Client: Which surface does the binder cover? The target is a C_GCAxxG_C_C family protein from Eubacteriales, and the binder is a 75-residue minibinder.

Target sequence: MLKDMAISYIESELKYGEERKLYHFNCAETLLCACNDTYNLGLDNKVFKAIVPFGGGFYSEKACGALTGAIAALGIMFSEDKPTSNDKLKEITRRWVKVFEDEFGSTECKDIKKTHRDEVTGCGLVMIRAAELFEKEIRESQSI

Starting binder: QTLAEIMRDHRIAAEAARSPEEKRAALREFLRGFVRSGESEPPLPPIQRAMQWVHGISRDLFNEVYEQVYREENQ

In silico complex, binder last:
């Protein structure tokens, strides 16, 4: 389950001690890595490099990394041979943003941090809940 | 030995390594410590991802060395 994979990333980092500063994954990295591992996406390092600056809401407390990391996974999972026009990808992306916004009250890191940060895990609880919601959306999008 | 101590020791060894053989030896010692840590089913995917990202260790090399160490420690 995607929720369990996100938990494993968060809980492992709690055990790193001082080494966490070197091995820490931001929210966007965590969500994309968890999706990659759960759904066997086979992503290479260049894809993970591309997601790094989405953490911290683009280092500017804008769009939450838990939202945007999952959006990157949507592109991998639902893009077609002609990516410039893909109504299914547009619809699932819009729905994911709406679901996220309804749950957390905002898509913006600055707003979510005020009400959802935890002293121990930071945005860990946000990432876990986002993973749960995202996997539900993925299931519903693959069901007819 | 804690996961933090094992990771610190690996970082130091990996930073000192000057050859593929030295990097492989550092990975082997890390994975030996990891297997011995007493966590019977540690979450390997986050650890593998961290090693790949920070130290450039491929998935194939990680899995190869992990299997070797696991057998050695459990024979």
């Amino acid at each position: 389950m995607l929720k369990d994979m996100a938990i494993s990333y968060i809980e492992s980092e709690l055990k790193y001690g001082e080494e966490r500063k070197l091995y820490h994954f931001n929210c966007a990295e965590t969500l994309l890595c968890a999706c990659n591992d759960t759904y066997n996406l086979g992503l290479d390092n260049k894809v993970f490099k591309a997601i790094v600056p989405f953490g911290g809401g683009f280092y500017s407390e804008k769009a939450c990394g838990a939202l945007t990391g999952a959006i990157a996974a949507l592109g991998i999972m639902f893009s077609e041979d002609k990516p410039t026009s893909n109504d299914k990808l547009k619809e699932i992306t819009r729905r994911w943003v709406k679901v996220f916004e309804d749950e957390f009250g905002s898509t913006e890191c600055k707003d979510i941090k005020k009400t959802h940060r935890d002293e121990v895990t930071g945005c860990g609880l946000v990432m876990i809940r986002a993973a749960e919601l995202f996997e539900k959306e993925i299931r519903e999008s693959q069901s007819i | 030995q804690t996961l933090a101590e094992i990771m610190r020791d690996h970082r130091i060894a990996a930073e000192a390594a000057r050859s593929p053989e030295e990097k492989r030896a550092a990975l082997r010692e890390f994975l030996r410590g990891f297997v011995r840590s007493g966590e019977s089913e540690p979450p390997l995917p986050p650890i593998q991802r961290a090693m790949q990202w920070v130290h450039g260790i491929s998935r194939d090399l990680f899995n190869e060395v992990y299997e070797q160490v696991y057998r050695e420690e459990n024979q």

Consultant: It covers a mostly helical surface. Binder helix 1 lies against target Lys15, Tyr16, Glu19, Leu22 and Tyr23, while helix 3 reaches from Met5 and Ser8 across Tyr9, Tyr23, Phe25 and Phe48. All structures and effects on binding here are computed, not measured.

Client: What does P43D do in the binder's helix 3?

Consultant: It is predicted to improve binding. The proline rests on target Ser8, whereas aspartate forms a salt bridge with Lys15, a plausible source of the gain. Binder Pro42 also gains a backbone hydrogen bond to Ser8, and Ala50 meets target Phe25. This variant becomes the incumbent, the best so far and the base for further mutations.

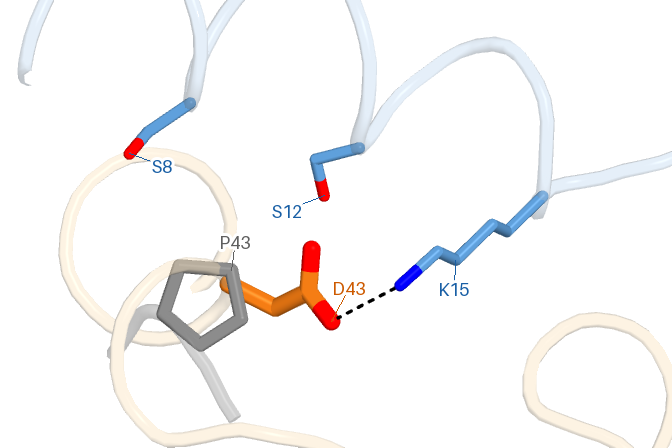
P43D with target Ser8, Ser12 and Lys15; close-ups show old side chains gray, new ones orange and target residues blue. In every panel, a dashed line is a polar contact in that particular model; the discussion ignores those that don't recur across predictions.

Client: What about E39I, P46A, Q52N and V54I together?

Consultant: The variant scores far below the incumbent, with no reliable binding mode. The mutations remove loop residue Glu39's salt bridge to target Lys15 and alter helix 3 where it meets Ser8, Tyr9, Ser12, Leu22 and Tyr23. No single one can be blamed.

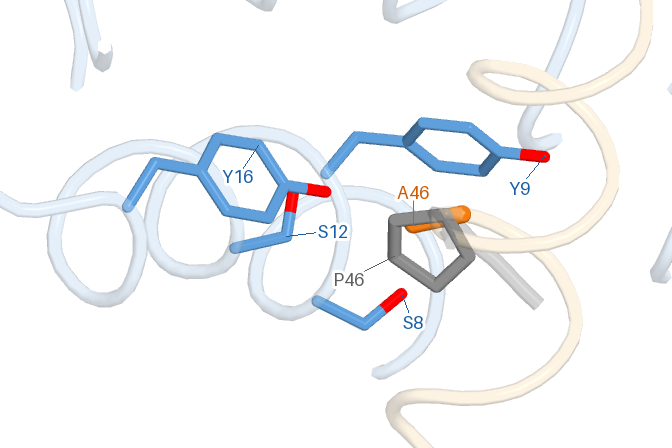
P46A with target Ser8, Tyr9, Ser12 and Tyr16.

Client: And M51F, in helix 3?

Consultant: The predicted effect is positive. In the incumbent, the methionine has no lasting target contact, but phenylalanine lies against Tyr23, suggesting that a rigid aromatic ring suits that tyrosine. Although binder Glu39 loses its salt bridge, M51F is kept.

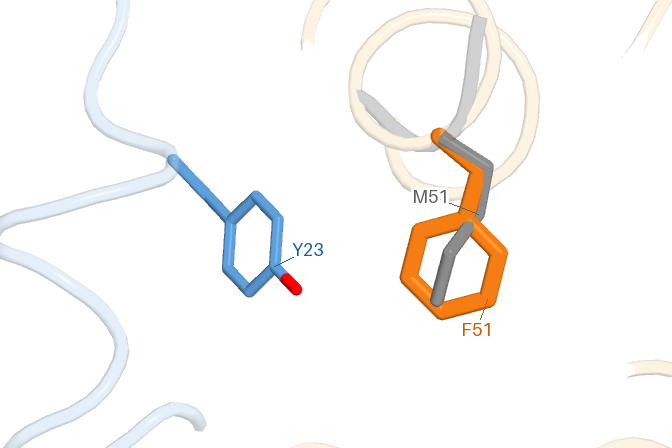
M51F with target Tyr23.

Client: How does R11L fare in helix 1?

Consultant: It is expected to hurt badly. Arginine lies along target Glu19 and Leu22 and pairs with Glu19's charge. Leucine is shorter and neutral, which may explain why the complex can no longer be modelled with confidence.

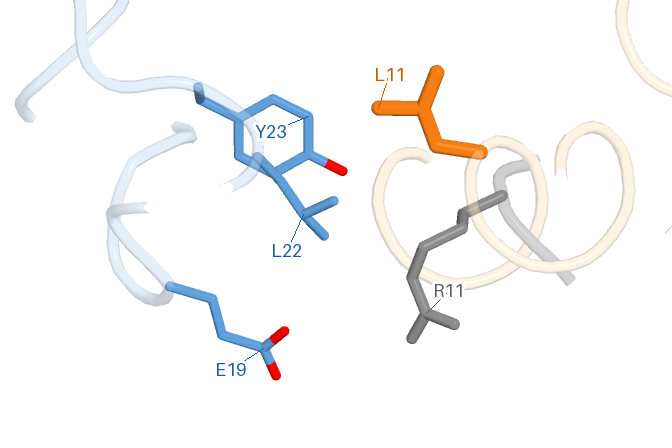
R11L with target Glu19, Leu22 and Tyr23.

Client: What happens with L3E, early in that helix?

Consultant: It underperforms severely in silico, leaving the binder's placement uncertain. Leucine sits against target Lys15 and Tyr16. Glutamate could in principle pair with the lysine, but this spot seems to need nonpolar cover for the ring and the lysine's carbon chain.

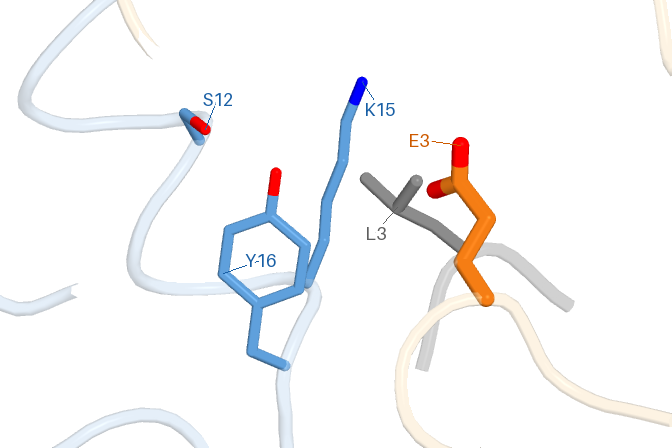
L3E with target Ser12, Lys15 and Tyr16.

Client: Suppose we combine A4M, R8H, P46S and R49E.

Consultant: That is predicted to impair binding greatly, and no dependable pose emerges. In helix 1, Ala4 and Arg8 ordinarily meet target Lys15, Tyr16 and Glu19; in helix 3, Pro46 and Arg49 flank Tyr9. Glutamate may be unwelcome among Arg49's nonpolar neighbours, but its effect is not isolated.

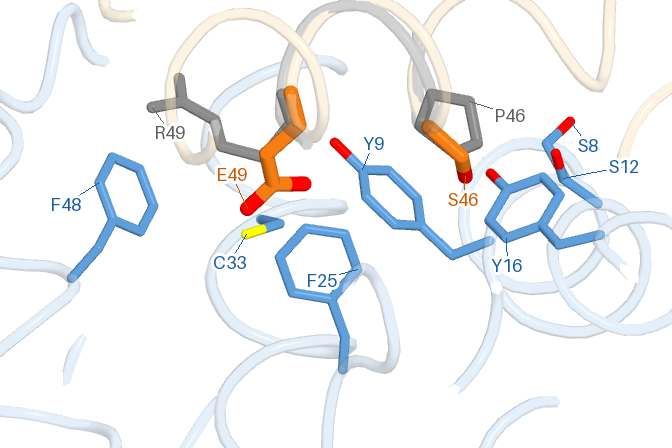
R49E and P46S, overlaid on the incumbent's pose, with target Ser8, Tyr9, Ser12, Tyr16, Phe25, Cys33 and Phe48.

Client: What about R49F alone?

Consultant: The predicted effect is strongly negative. Arginine fits among target Tyr9, Phe25, Cys33 and Phe48; with phenylalanine, there is no trustworthy placement. Aromatic surroundings might seem to invite another ring, but a broad, stiff one probably cannot follow the arginine's path.

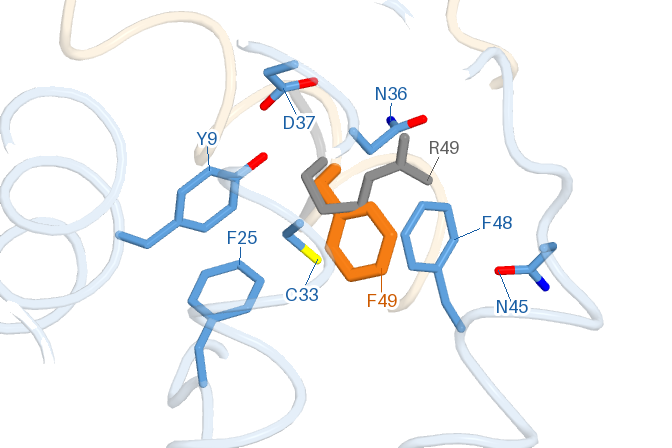
R49F with target Tyr9, Phe25, Cys33, Asn36, Asp37, Asn45 and Phe48.

Client: And A4Q, M7N, P46M and A50N?

Consultant: Together they score far below the incumbent and yield no convincing pose. Binder Ala4, Met7 and Ala50 lie against the rings of target Tyr16, Tyr23 and Phe25, where polar amides may fit poorly. Pro46's packing on Tyr9 is also at stake, so the cause stays open.

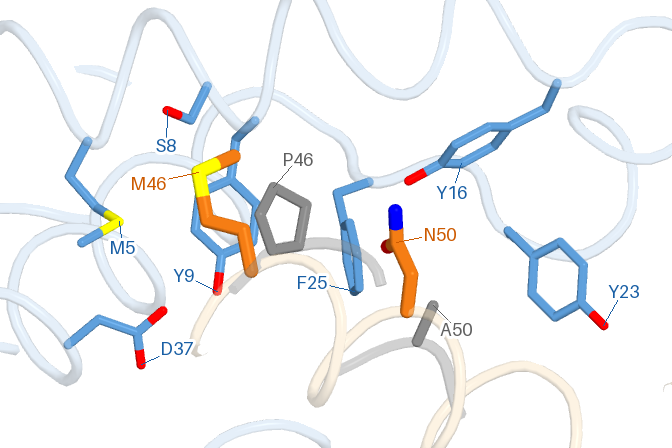
P46M and A50N, overlaid on the incumbent's pose, with target Met5, Ser8, Tyr9, Tyr16, Tyr23, Phe25 and Asp37.

Client: How about P42V, P46Y, R49K and A50L, all in helix 3?

Consultant: They are expected to hurt greatly, and the docking is unresolved. Tyrosine and leucine add bulk where binder Pro46 and Ala50 nestle against target Tyr9, Tyr23 and Phe25. Crowding is plausible, but cannot be separated from the other mutations.

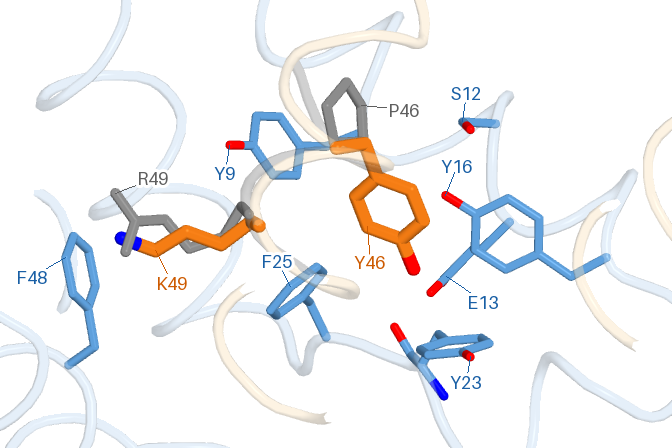
R49K and P46Y, overlaid on the incumbent's pose, with target Tyr9, Ser12, Glu13, Tyr16, Tyr23, Phe25 and Phe48.

Client: What does W53R do in that helix?

Consultant: It outperforms the incumbent in silico and is carried forward. Tryptophan rests on target Phe48, Lys49 and Val52. Arginine instead lies on Phe25, forms a salt bridge with Glu29 and hydrogen-bonds to the backbone of Tyr23 and His24. Satisfying these polar groups appears to be worth more than the ring's packing.

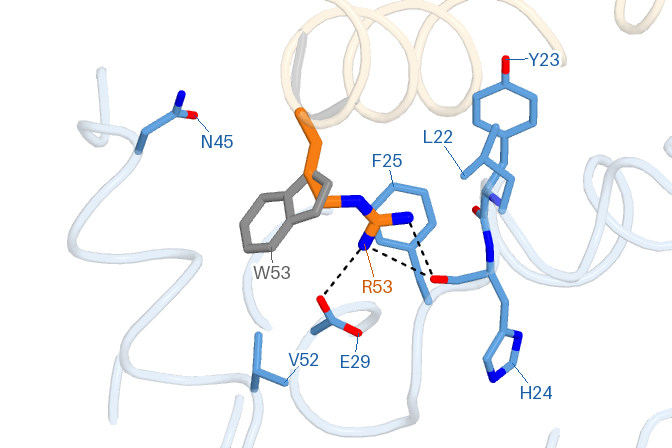
W53R with target Leu22, Tyr23, His24, Phe25, Glu29, Asn45 and Val52.

Client: And P45D, earlier in helix 3?

Consultant: It is predicted to impair binding sharply. Proline packs against target Met5, while aspartate only grazes Met5, Tyr9 and Asp37. Losing nonpolar contact and putting a negative charge near Asp37 may both matter. Binder Glu39 regains its salt bridge, but Asp43 stops packing on target Lys15.

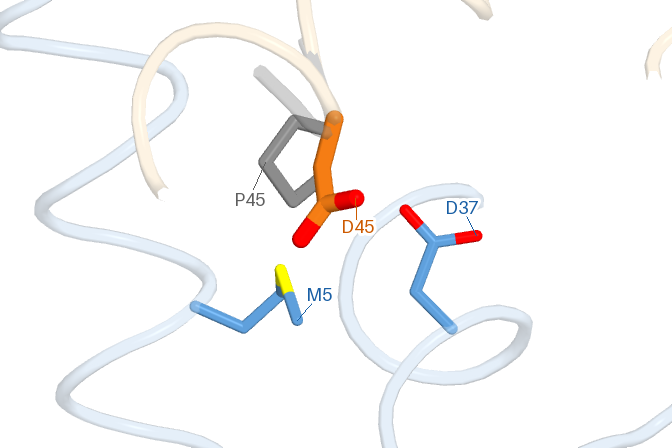
P45D with target Met5 and Asp37.

Client: What about R49M?

Consultant: It scores about level with the incumbent, so arginine stays. Methionine touches the same target residues: Tyr9, Phe25, Cys33 and Phe48. Nearby, binder Gln52 gains hydrogen bonds to target Asn45, while Arg53 loses its bond to His24. Taken with R49F, this suggests that a long, flexible chain matters more here than charge.

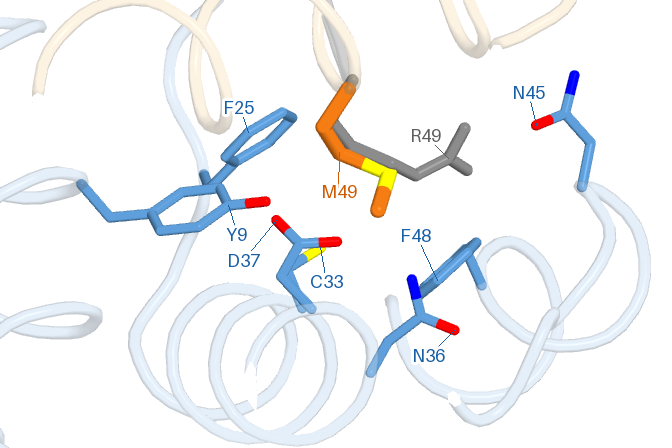
R49M with target Tyr9, Phe25, Cys33, Asn36, Asp37, Asn45 and Phe48.

Client: How do R11I, V54F, H55I and R59T fare together?

Consultant: The variant underperforms by a wide margin in silico, and the binder shifts. Binder position 11 loses its salt bridge to target Glu19, position 54 its snug fit on Leu22 and Tyr23, and position 55 its hydrogen bond to Tyr23. Asp43 also ends up near the like-charged target Glu11. The result echoes R11L, though any of the mutations could contribute.

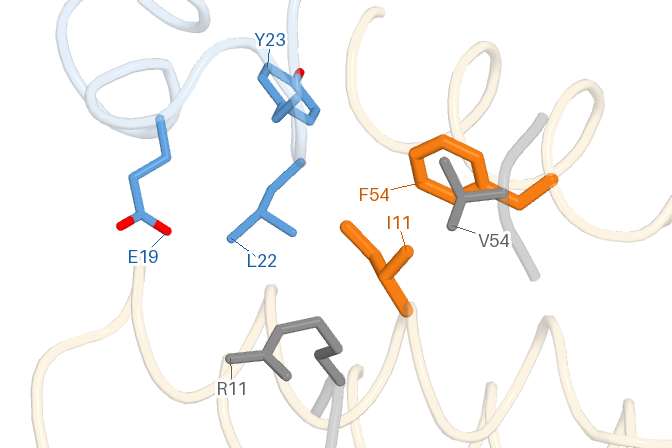
R11I and V54F with target Glu19, Leu22 and Tyr23.

Client: What happens with P45H?

Consultant: It is expected to hurt, though less than P45D. Histidine keeps the proline's contact with target Met5, but binder Asp43 and Arg49 lose their packing on Lys15 and Tyr9, respectively. Both replacements suggest that proline helps seat this part of helix 3.

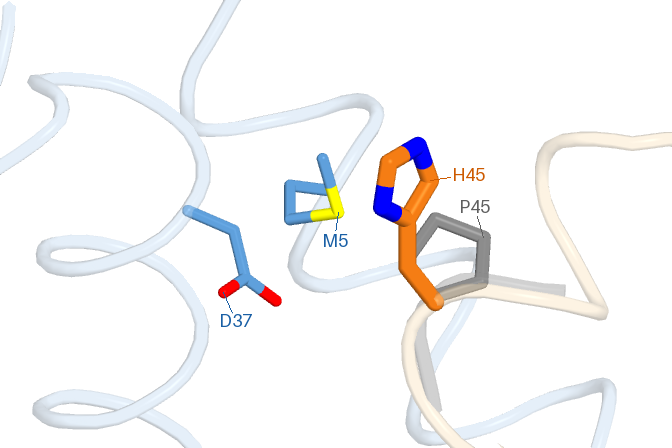
P45H with target Met5 and Asp37.

Client: And R59G, in helix 4?

Consultant: The predicted effect is neutral, and the incumbent stands. Arginine only brushes target Asn36 and Asp37, and glycine makes no stable contact, so there seems little to lose at this edge.

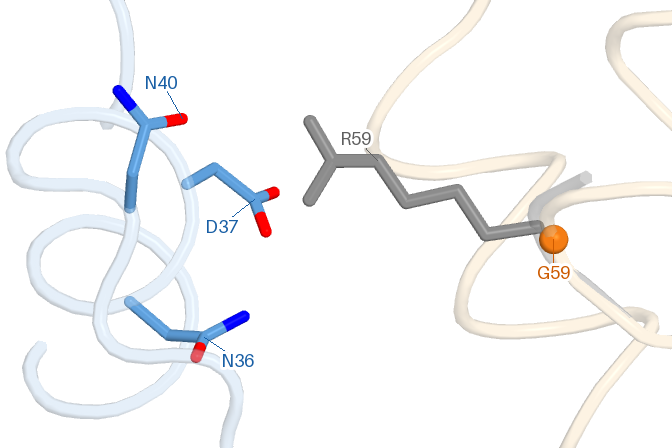
R59G with target Asn36, Asp37 and Asn40.

Client: What about A50L by itself?

Consultant: It scores below the incumbent. Leucine keeps alanine's contacts with target Tyr23 and Phe25 and adds Tyr16. However, binder Arg49 leaves Tyr9, and Arg53 loses its hydrogen bond to His24. The extra bulk probably disturbs its neighbours' fit.

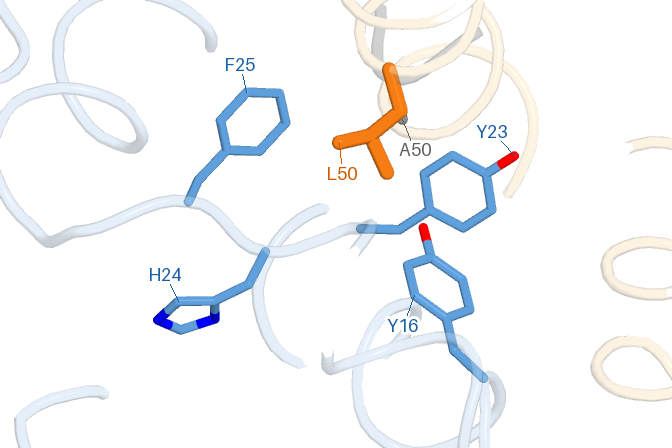
A50L with target Tyr16, Tyr23, His24 and Phe25.

Client: And I6L, H10F, P42A and Q52E together?

Consultant: They are expected to help, and are all kept. In helix 1, position 6 stays off the target and Phe10 just grazes Tyr23. In helix 3, Ala42 preserves the backbone hydrogen bond to target Ser8, and position 52 still only skims Asn45. Binder Glu39 recovers its salt bridge to Lys15, but these small shifts do not clearly explain the gain or single out a mutation.

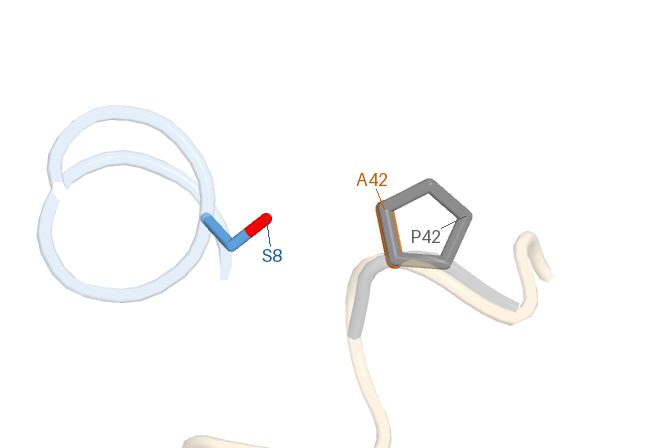
P42A with target Ser8.

Client: Which design is best overall?

Consultant: That last variant, carrying I6L, H10F, P42A, P43D, M51F, Q52E and W53R. It is predicted to bind far better than the starting design, with a confidently modelled interface.

Final binder: QTLAELMRDFRIAAEAARSPEEKRAALREFLRGFVRSGESEADLPPIQRAFERVHGISRDLFNEVYEQVYREENQ

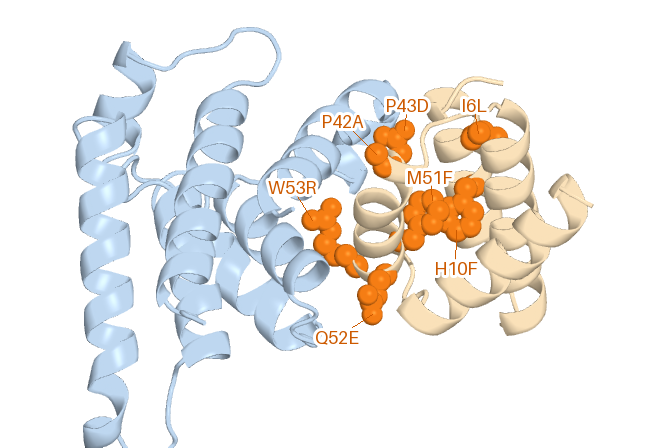
The final complex, with the target pale blue, the binder pale orange and side chains that differ from the start as orange spheres.

Client: So what does this target want from a binder?

Consultant: The predictions favor close packing on its aromatic residues, bordered by matched charges. In helix 1, that means a nonpolar side chain at binder position 3 against target Lys15 and Tyr16, and arginine at 11 for Glu19. In helix 3, they favor aspartate at 43 for Lys15, proline at 45 on Met5, flexible arginine or methionine at 49 among Tyr9, Phe25, Cys33 and Phe48, small alanine at 50, phenylalanine at 51 on Tyr23, and arginine at 53 for Glu29 and the nearby backbone.

Binder Ala4, Met7, Pro46, Val54 and His55 also line the interface, but change only in combinations, so their individual needs are uncertain. Position 59 appears tolerant. The predictions argue against acidic residues at 3 or 45, losing the arginine at 11, a rigid ring at 49 and extra bulk at 50.